A valine set in a loop, between a threonine and an aspartate, marks one end of the site on this target, a type II toxin-antitoxin system HicB family antitoxin from a Chloroflexota bacterium. From there the site crosses several strands to a helical surface rich in glutamate.

The target sequence is: MDVHDYVRLPYHIGMMRSETVDGNVGWVSWVEELEGCISQGETPAEAASMIYEAMELWIETALESGEAVPFPRPEPAHSGRFQVRLPSSLHTALVRAAEREGVSLNQYVSNSLAAASGWWEVDEGIPARVS

The starting design, an 85-residue minibinder with two helices, is: SDNDENLTEEERRRRKRRMLEEKLEIDILIAENDKKNIAVLERKIASGDSGEDIDVLKKKIIRLKAQLKNVEEEIAKIKAILAAD

In silico complex, binder last:
């Protein structure tokens, strides 16, 4: 497979709004399956254009080095990634709680969801569920 | 609740610092990718073997260099804030 064959595969593109220290709005974009494949733009459209260009070069570089190019993850029922919209006050409370425990916000939220749902991690990395 | 104000102030400082450190990590990765991609495109122009239109490659390089300059300026601002903390 060449670069153009890979680029047509259904890679998962992430995108998030960000702000500079001066308060200017920007957009960060990345390819989830390609470690370190990341870019940015001033608008979502620009960030999308830039990440596809970065992906082409990432894949081309890997192929030239004889490295394996990861395939997109299969379309699973659930990837383990999702977005939630939270009240501003709850978001602040979660940030404070994570900071108090010395962990990242993601780690704090993940642990809280595991506790609330009864999930725990098994040795093979496959979660077991209790209902 | 002794020292509640001090704990809250320490929590605010820690949160701000961690947010800036996370942003710095992301921006450094973006800058590293921009530099790598510019170098790849420059090699393609120099070799002439890519089969791609040189004007297209030059436009991509110009765009990447502009973005690299912007992200490097942001990195410097974040580093200055972290150093003053």
């Amino acid at each position: 497979m060449d670069v153009h064959d890979y680029v047509r595969l259904p890679y998962h593109i992430g995108m998030m709004r960000s702000e500079t220290v001066d308060g200017n709005v920007g957009w960060v974009s990345w390819v989830e399956e390609l470690e370190g494949c990341i870019s940015q733009g001033e608008t979502p459209a620009e960030a999308a254009s830039m990440i596809y260009e970065a992906m082409e070069l990432w894949i081309e570089t890997a192929l030239e080095s004889g490295e394996a190019v990861p395939f997109p993850r299969p379309e699973p029922a659930h990837s383990g990634r999702f977005q939630v919209r939270l009240p501003s006050s709850l978001h602040t409370a979660l940030v404070r709680a994570a900071e108090r425990e010395g962990v990242s916000l993601n780690q704090y939220v993940s642990n809280s969801l595991a506790a609330a749902s009864g999930w725990w991690e098994v040795d093979e990395g496959i979660p077991a569920r209790v209902s | 609740s002794d020292n509640d104000e001090n704990l809250t102030e320490e929590e605010r400082r820690r949160r701000k610092r961690r947010m800036l450190e996370e942003k710095l990590e992301i921006d450094i990765l973006i800058a590293e990718n921009d530099k790598k991609n510019i170098a790849v495109l420059e090699r393609k122009i120099a070799s002439g073997d890519s089969g791609e239109d040189i004007d297209v490659l030059k436009k991509k390089i110009i765009r990447l260099k502009a973005q690299l300059k912007n992200v490097e300026e942001e990195i410097a601002k974040i580093k200055a804030i972290l150093a003053a903390d």

Every structure and binding outcome here is computed, not measured. Each variant carries mutations in the binder and is compared with the template, the best design up to that point.

The binder's Arg14 has no steady contact, while its Leu64 rests on target Met50. Does R14D/L64M gain or lose predicted affinity? Neither; affinity is roughly conserved, and the template stays. Met64 only grazes target Met50, Glu53 and Leu57, and binder Lys23 leaves target Thr20, suggesting that neither original contact is essential.

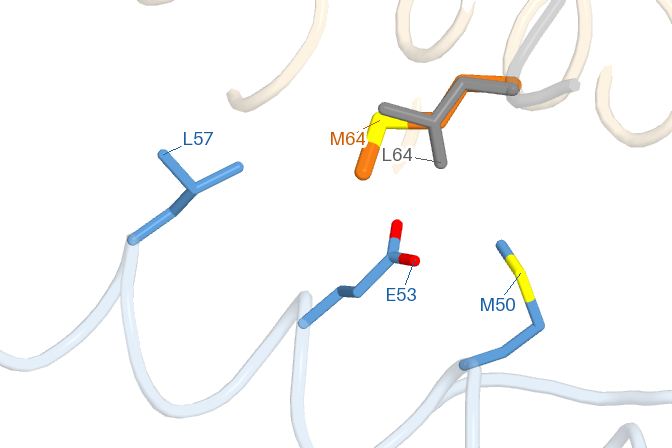
L64M is shown with the old side chain in gray, the new one in orange and target Met50, Glu53 and Leu57 in blue. Each close-up shows one of several predicted models, with close polar atoms joined by dashes; only those that persist from model to model count as bonds in the text.

Binder Arg63 lies against target Met50 and forms a salt bridge with Glu53. Binder Glu74 touches target Thr20 and Val21, hydrogen-bonding to the valine's backbone. Is R14M/R63L/E74D predicted to retain less affinity? Yes, far less. No reliable pose emerges. Removing a positive charge and shortening a hydrogen-bonding side chain are both plausible causes.

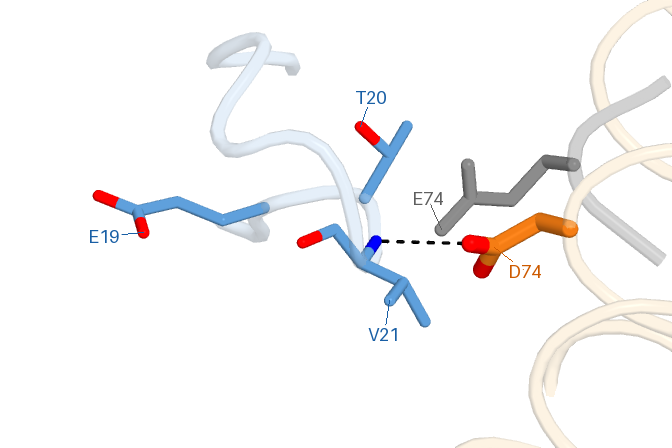
E74D is shown beside target Glu19, Thr20 and Val21.

Binder Leu29, Asn37 and Ile81 rest on target Ile38, Leu57 and Val21, respectively. Does L29Q/N37D/I81M reduce predicted affinity? Yes, it does. All three keep their partners, so contacts alone do not explain the loss. Greater polarity against the target's greasy Ile38 and Leu57 may contribute.

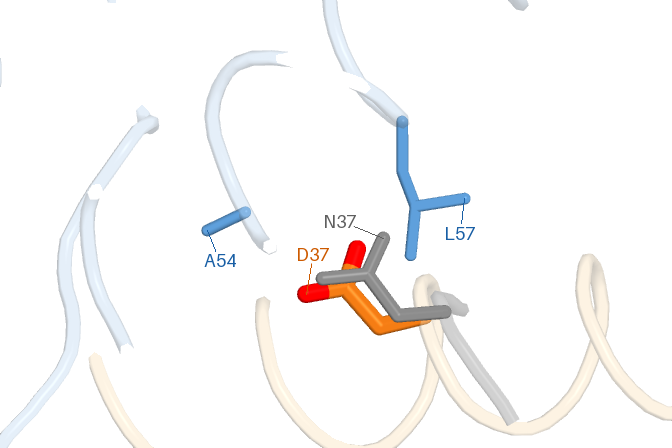
N37D is shown beside target Ala54 and Leu57.

Binder Arg18 has no regular partner, whereas Arg63 bridges to target Glu53. Would R18E/R63W help or hurt the modelled interaction? It hurts badly. Trp63 still meets target Met50 but cannot form the bridge, and binder Lys23 leaves target Thr20. Both mutations remove positive charge, which probably suits this acidic target poorly.

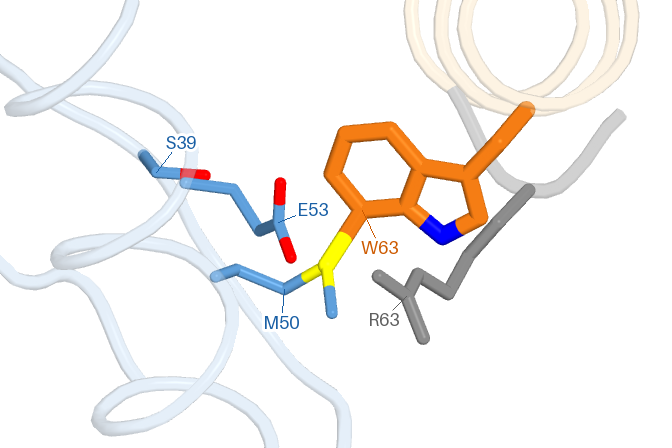
R63W is shown beside target Ser39, Met50 and Glu53.

Binder Leu29 covers target Ile38, Lys44 pairs with target Glu60, and Gln67 hydrogen-bonds to target Glu46. Is it true that L29Y/K44R/Q67S and the template bind about equally? No; the variant is predicted to bind far worse. Arg44 bridges to both target Glu60 and Glu64, and Ser67 bonds to target Gln40, but Tyr29 hardly reaches Ile38. The new polar contacts may not make up for poorer packing and the lost Glu46 bond.

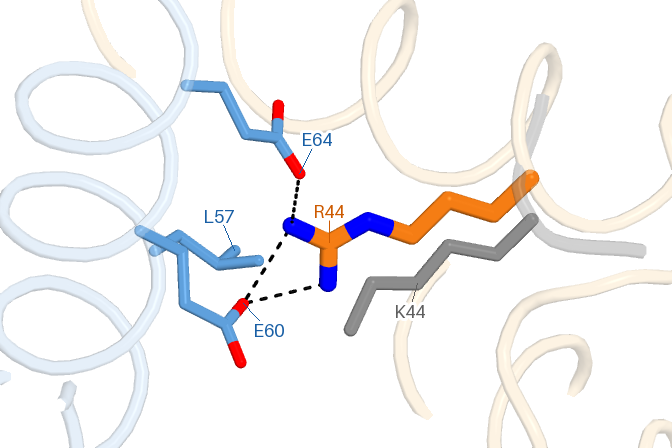
K44R is shown beside target Leu57, Glu60 and Glu64.

Binder Thr8 and Arg18 lack steady contacts, while Glu74 bonds to the backbone of target Val21. Does T8E/R18I/E74N gain or lose affinity? Neither, in the prediction. Asn74 keeps the bond, and binder Lys77 and Ile78 add packing on the same loop, though Lys23 and Arg63 lose some elsewhere. Asparagine is as short as aspartate, so length alone probably does not explain the earlier loss with E74D.

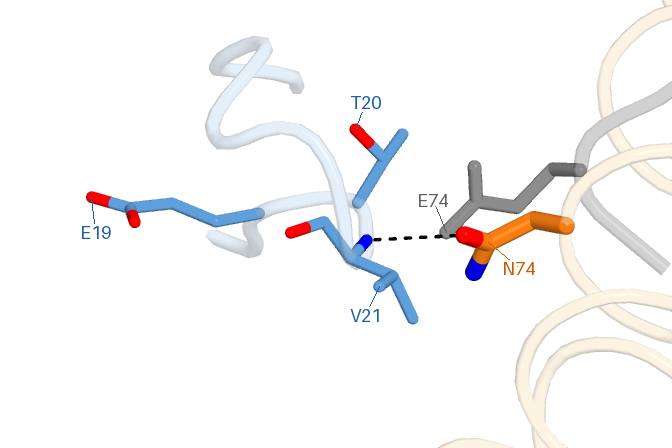
E74N is shown beside target Glu19, Thr20 and Val21.

Binder Lys23 leans on target Thr20, and Arg63 engages target Met50 and Glu53. Does K23D/R63V retain less predicted affinity? Yes, much less, and the pose shifts. Val63 touches Met50 with no salt bridge, while Asp23 brushes target Glu19, a like charge. Again, lost positive charge is a likely cause.

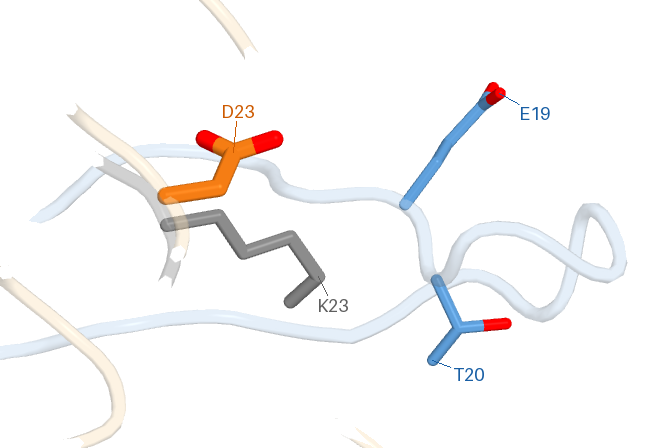
K23D is shown beside target Glu19 and Thr20.

Binder Glu11 makes no steady contact, Asn33 sits on target Ile38, and Glu74 holds the target's Val21 loop. Does E11Q/N33I/E74L reduce predicted affinity? Yes, sharply, and no dependable pose is found. Leucine's side chain cannot hydrogen-bond to the loop, and a branched residue may fit poorly at position 33, but these effects cannot be separated.

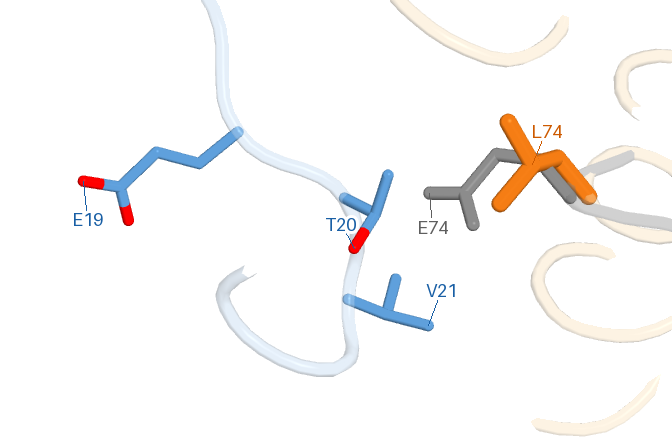
E74L, with the variant laid onto the earlier design's pose, is shown beside target Glu19, Thr20 and Val21.

Binder Ile30 packs against target Val28, Ile38 and Gln40, and Val71 just skims Gln40. Would I30L/V71N help or hurt? It is predicted to help, and this variant becomes the template. Leu30 lies along target Ile38, Ser39 and Gln40, while Asn71 hydrogen-bonds to Gln40. A better fit along the strand and a polar partner for the glutamine could each contribute.

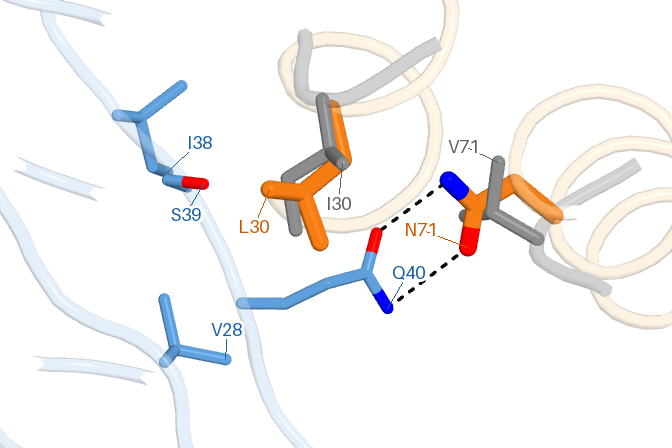
I30L/V71N is shown beside target Val28, Ile38, Ser39 and Gln40.

In this template, binder Ile26 covers target Met16 and Val28, Asn33 touches target Ile38 and bonds to the Gly36 backbone, and Lys44 pairs with target Glu60. Do I26M/N33M/K44R and the template bind about equally? No; the variant's predicted binding is weaker. Arg44 keeps the bridge, but Met26 loses target Met16, and Met33 trades its hydrogen bond for contact with target Ala54 and Trp58. Those losses may outweigh the added hydrophobic contact.

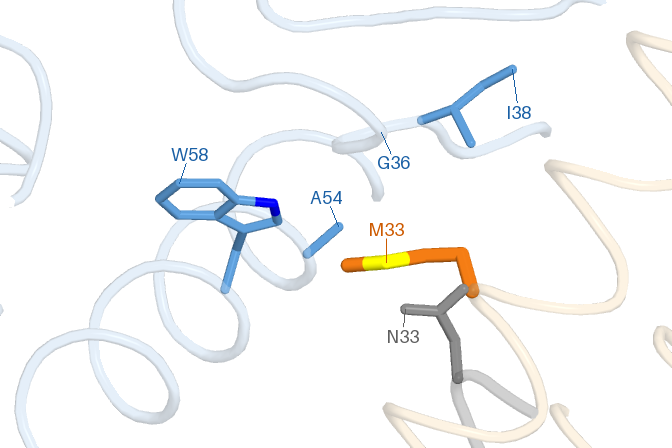
N33M is shown beside target Gly36, Ile38, Ala54 and Trp58.

Binder Asn33 bonds to the backbone of target Gly36, Leu41 rests on target Leu57, and Ile62 has no steady partner. Does N33S/L41Y/I62A gain or lose predicted affinity? It gains, and takes over as the template. Ser33 bonds to the backbone of target Ile38. Tyr41 stays on Leu57 and adds a hydrogen bond to target Glu53. Its ring and hydroxyl seem suited to this mixed surface, though no single mutation can be credited.

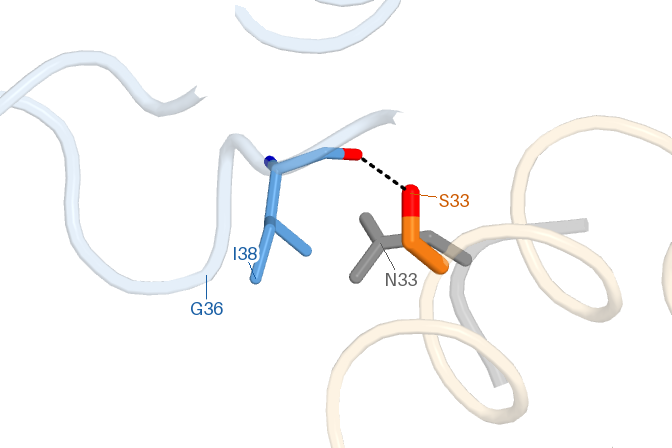
N33S is shown beside target Gly36 and Ile38.

Binder Leu29 lies on target Ile38, and Val40 only grazes target Leu57, Glu60 and Thr61. Does L29R/V40I retain less predicted affinity? No, about the same, so the template stays. Ile40 packs against Leu57, and binder Arg63 settles on target Met50. Arg29 still covers Ile38, probably with the hydrocarbon part of its side chain.

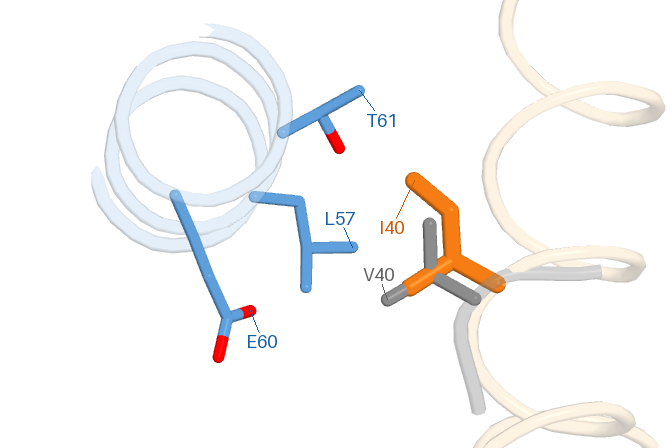
V40I is shown beside target Leu57, Glu60 and Thr61.

Binder Val40 is again at the edge of target Leu57, and Val56 has no regular contact. Does V40I/V56T reduce predicted affinity? No, it leaves it much as it is. The contacts of Ile40 with target Leu57 and of Arg63 with target Met50 reappear, but apparently add little.

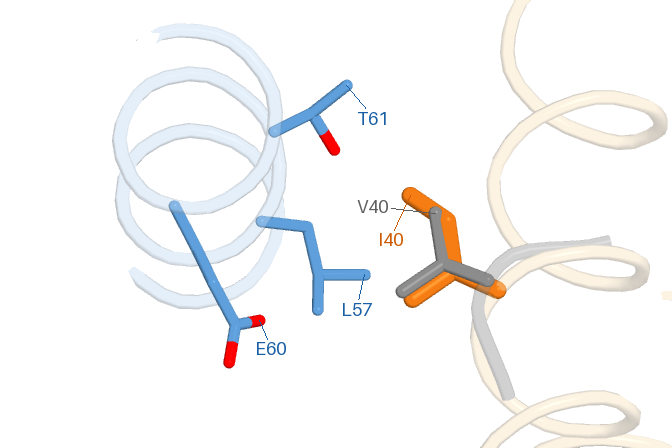
V40I is shown near target Leu57, Glu60 and Thr61.

Binder Ser33 bonds to the backbone of target Ile38, Arg43 bridges to target Glu64, and Asn71 bonds to target Gln40. Would S33A/R43K/N71T help or hurt the modelled interaction? Neither, really. Thr71 keeps its bond, but Ala33 merely brushes target Gly36 and Ile38, and Lys43 has no steady partner. Binder Lys60 and Arg63 gain packing on target Glu53 and Met50, which may compensate. Small size may matter more than hydrogen bonding at position 33.

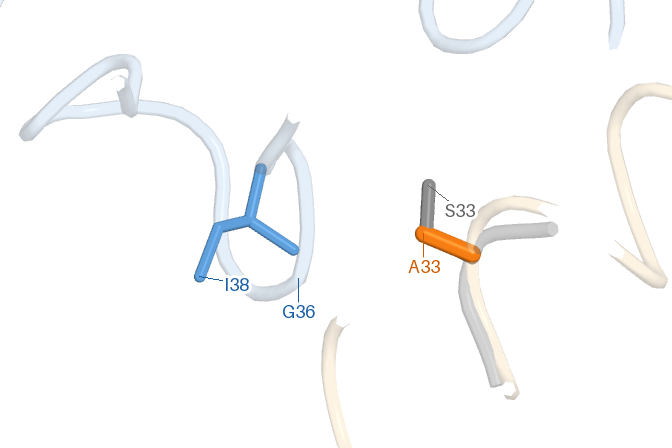
S33A is shown beside target Gly36 and Ile38.

Binder Val40 skims target Leu57, and Arg63 pairs with target Glu53. Is it true that V40I/R63K and the template bind about equally? Yes, according to the prediction. Ile40 meets Leu57, while Lys63 lies on target Met50 and bridges to Glu46 instead. Since every uncharged replacement came with a large predicted loss, position 63 seems to need a positive charge more than a particular partner.

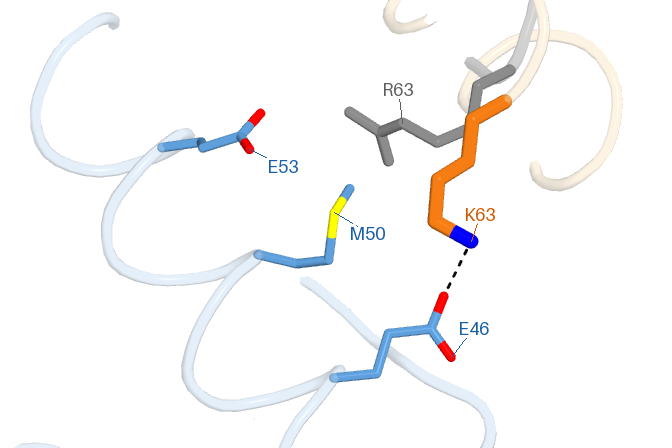
R63K is shown beside target Glu46, Met50 and Glu53.

Binder Leu29 covers target Ile38, Lys44 bridges to target Glu60, and Glu74 bonds to the backbone of target Val21. Does L29Y/K44I/E74L gain or lose predicted affinity? It loses a great deal. Tyr29 stays on Ile38, but Ile44 hardly touches Glu60, and Leu74 keeps only target Thr20. Binder Ile78 replaces Ile81 against Val21. Losing polar anchors at both ends of the site is a likely cause, although tyrosine at 29 may also be unfavorable.

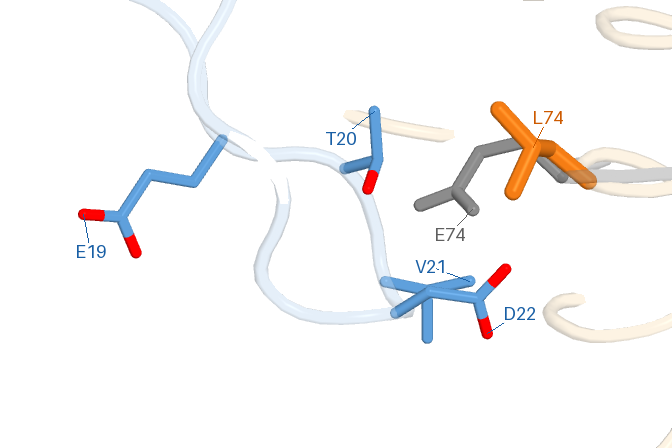
E74L is shown beside target Glu19, Thr20, Val21 and Asp22.

Binder Glu25 has no steady contact, Ile26 rests on target Met16 and Val28, and Arg63 pairs with target Glu53. Does E25N/I26Y/R63K retain less predicted affinity? No, about the same. Tyr26 keeps both partners and adds target Ser18, so this patch appears to have room for a ring. Lys63 again finds target Glu46 and Met50.

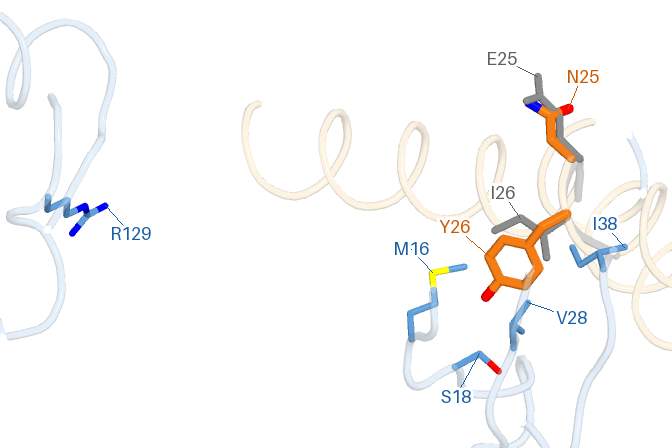
I26Y and E25N are shown beside target Met16, Ser18, Val28, Ile38 and Arg129.

The best design overall carries I30L/N33S/L41Y/I62A/V71N. It is predicted to bind better than the start, with a confidently modelled interface.

Its sequence is: SDNDENLTEEERRRRKRRMLEEKLEIDILLAESDKKNIAVYERKIASGDSGEDIDVLKKKIARLKAQLKNNEEEIAKIKAILAAD

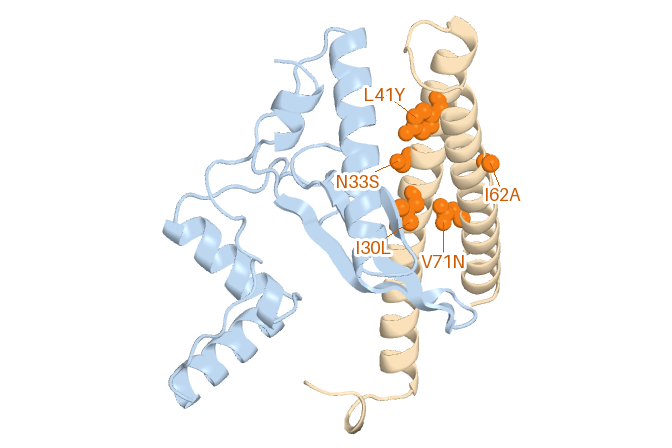
The final complex is shown with the target in pale blue, the binder in pale orange and the side chains that differ from the start as orange spheres.

The predictions favor a binder that covers the target's strands with hydrocarbon: isoleucine or tyrosine at 26 over Met16 and Val28, leucine or arginine at 29 over Ile38, and leucine at 30. Beside these, they favor serine or alanine at 33, and asparagine or threonine at 71 to bond with target Gln40.

On the target's helical surface, they favor tyrosine at 41 against Leu57 and Glu53, lysine at 44 for Glu60, and arginine or lysine at 63 for Glu53 or Glu46. At the target's Val21 loop, they favor glutamate or asparagine at 74 to bond to the backbone, with Lys77 and Ile81 packed alongside.

They disfavor an uncharged residue at 63, leucine or aspartate at 74, isoleucine or methionine at 33, tyrosine at 29, arginine or isoleucine at 44, and aspartate at 23 or 37. Because mutations always came in groups, these preferences are inferences, strongest where a pattern recurs, as at positions 63 and 74.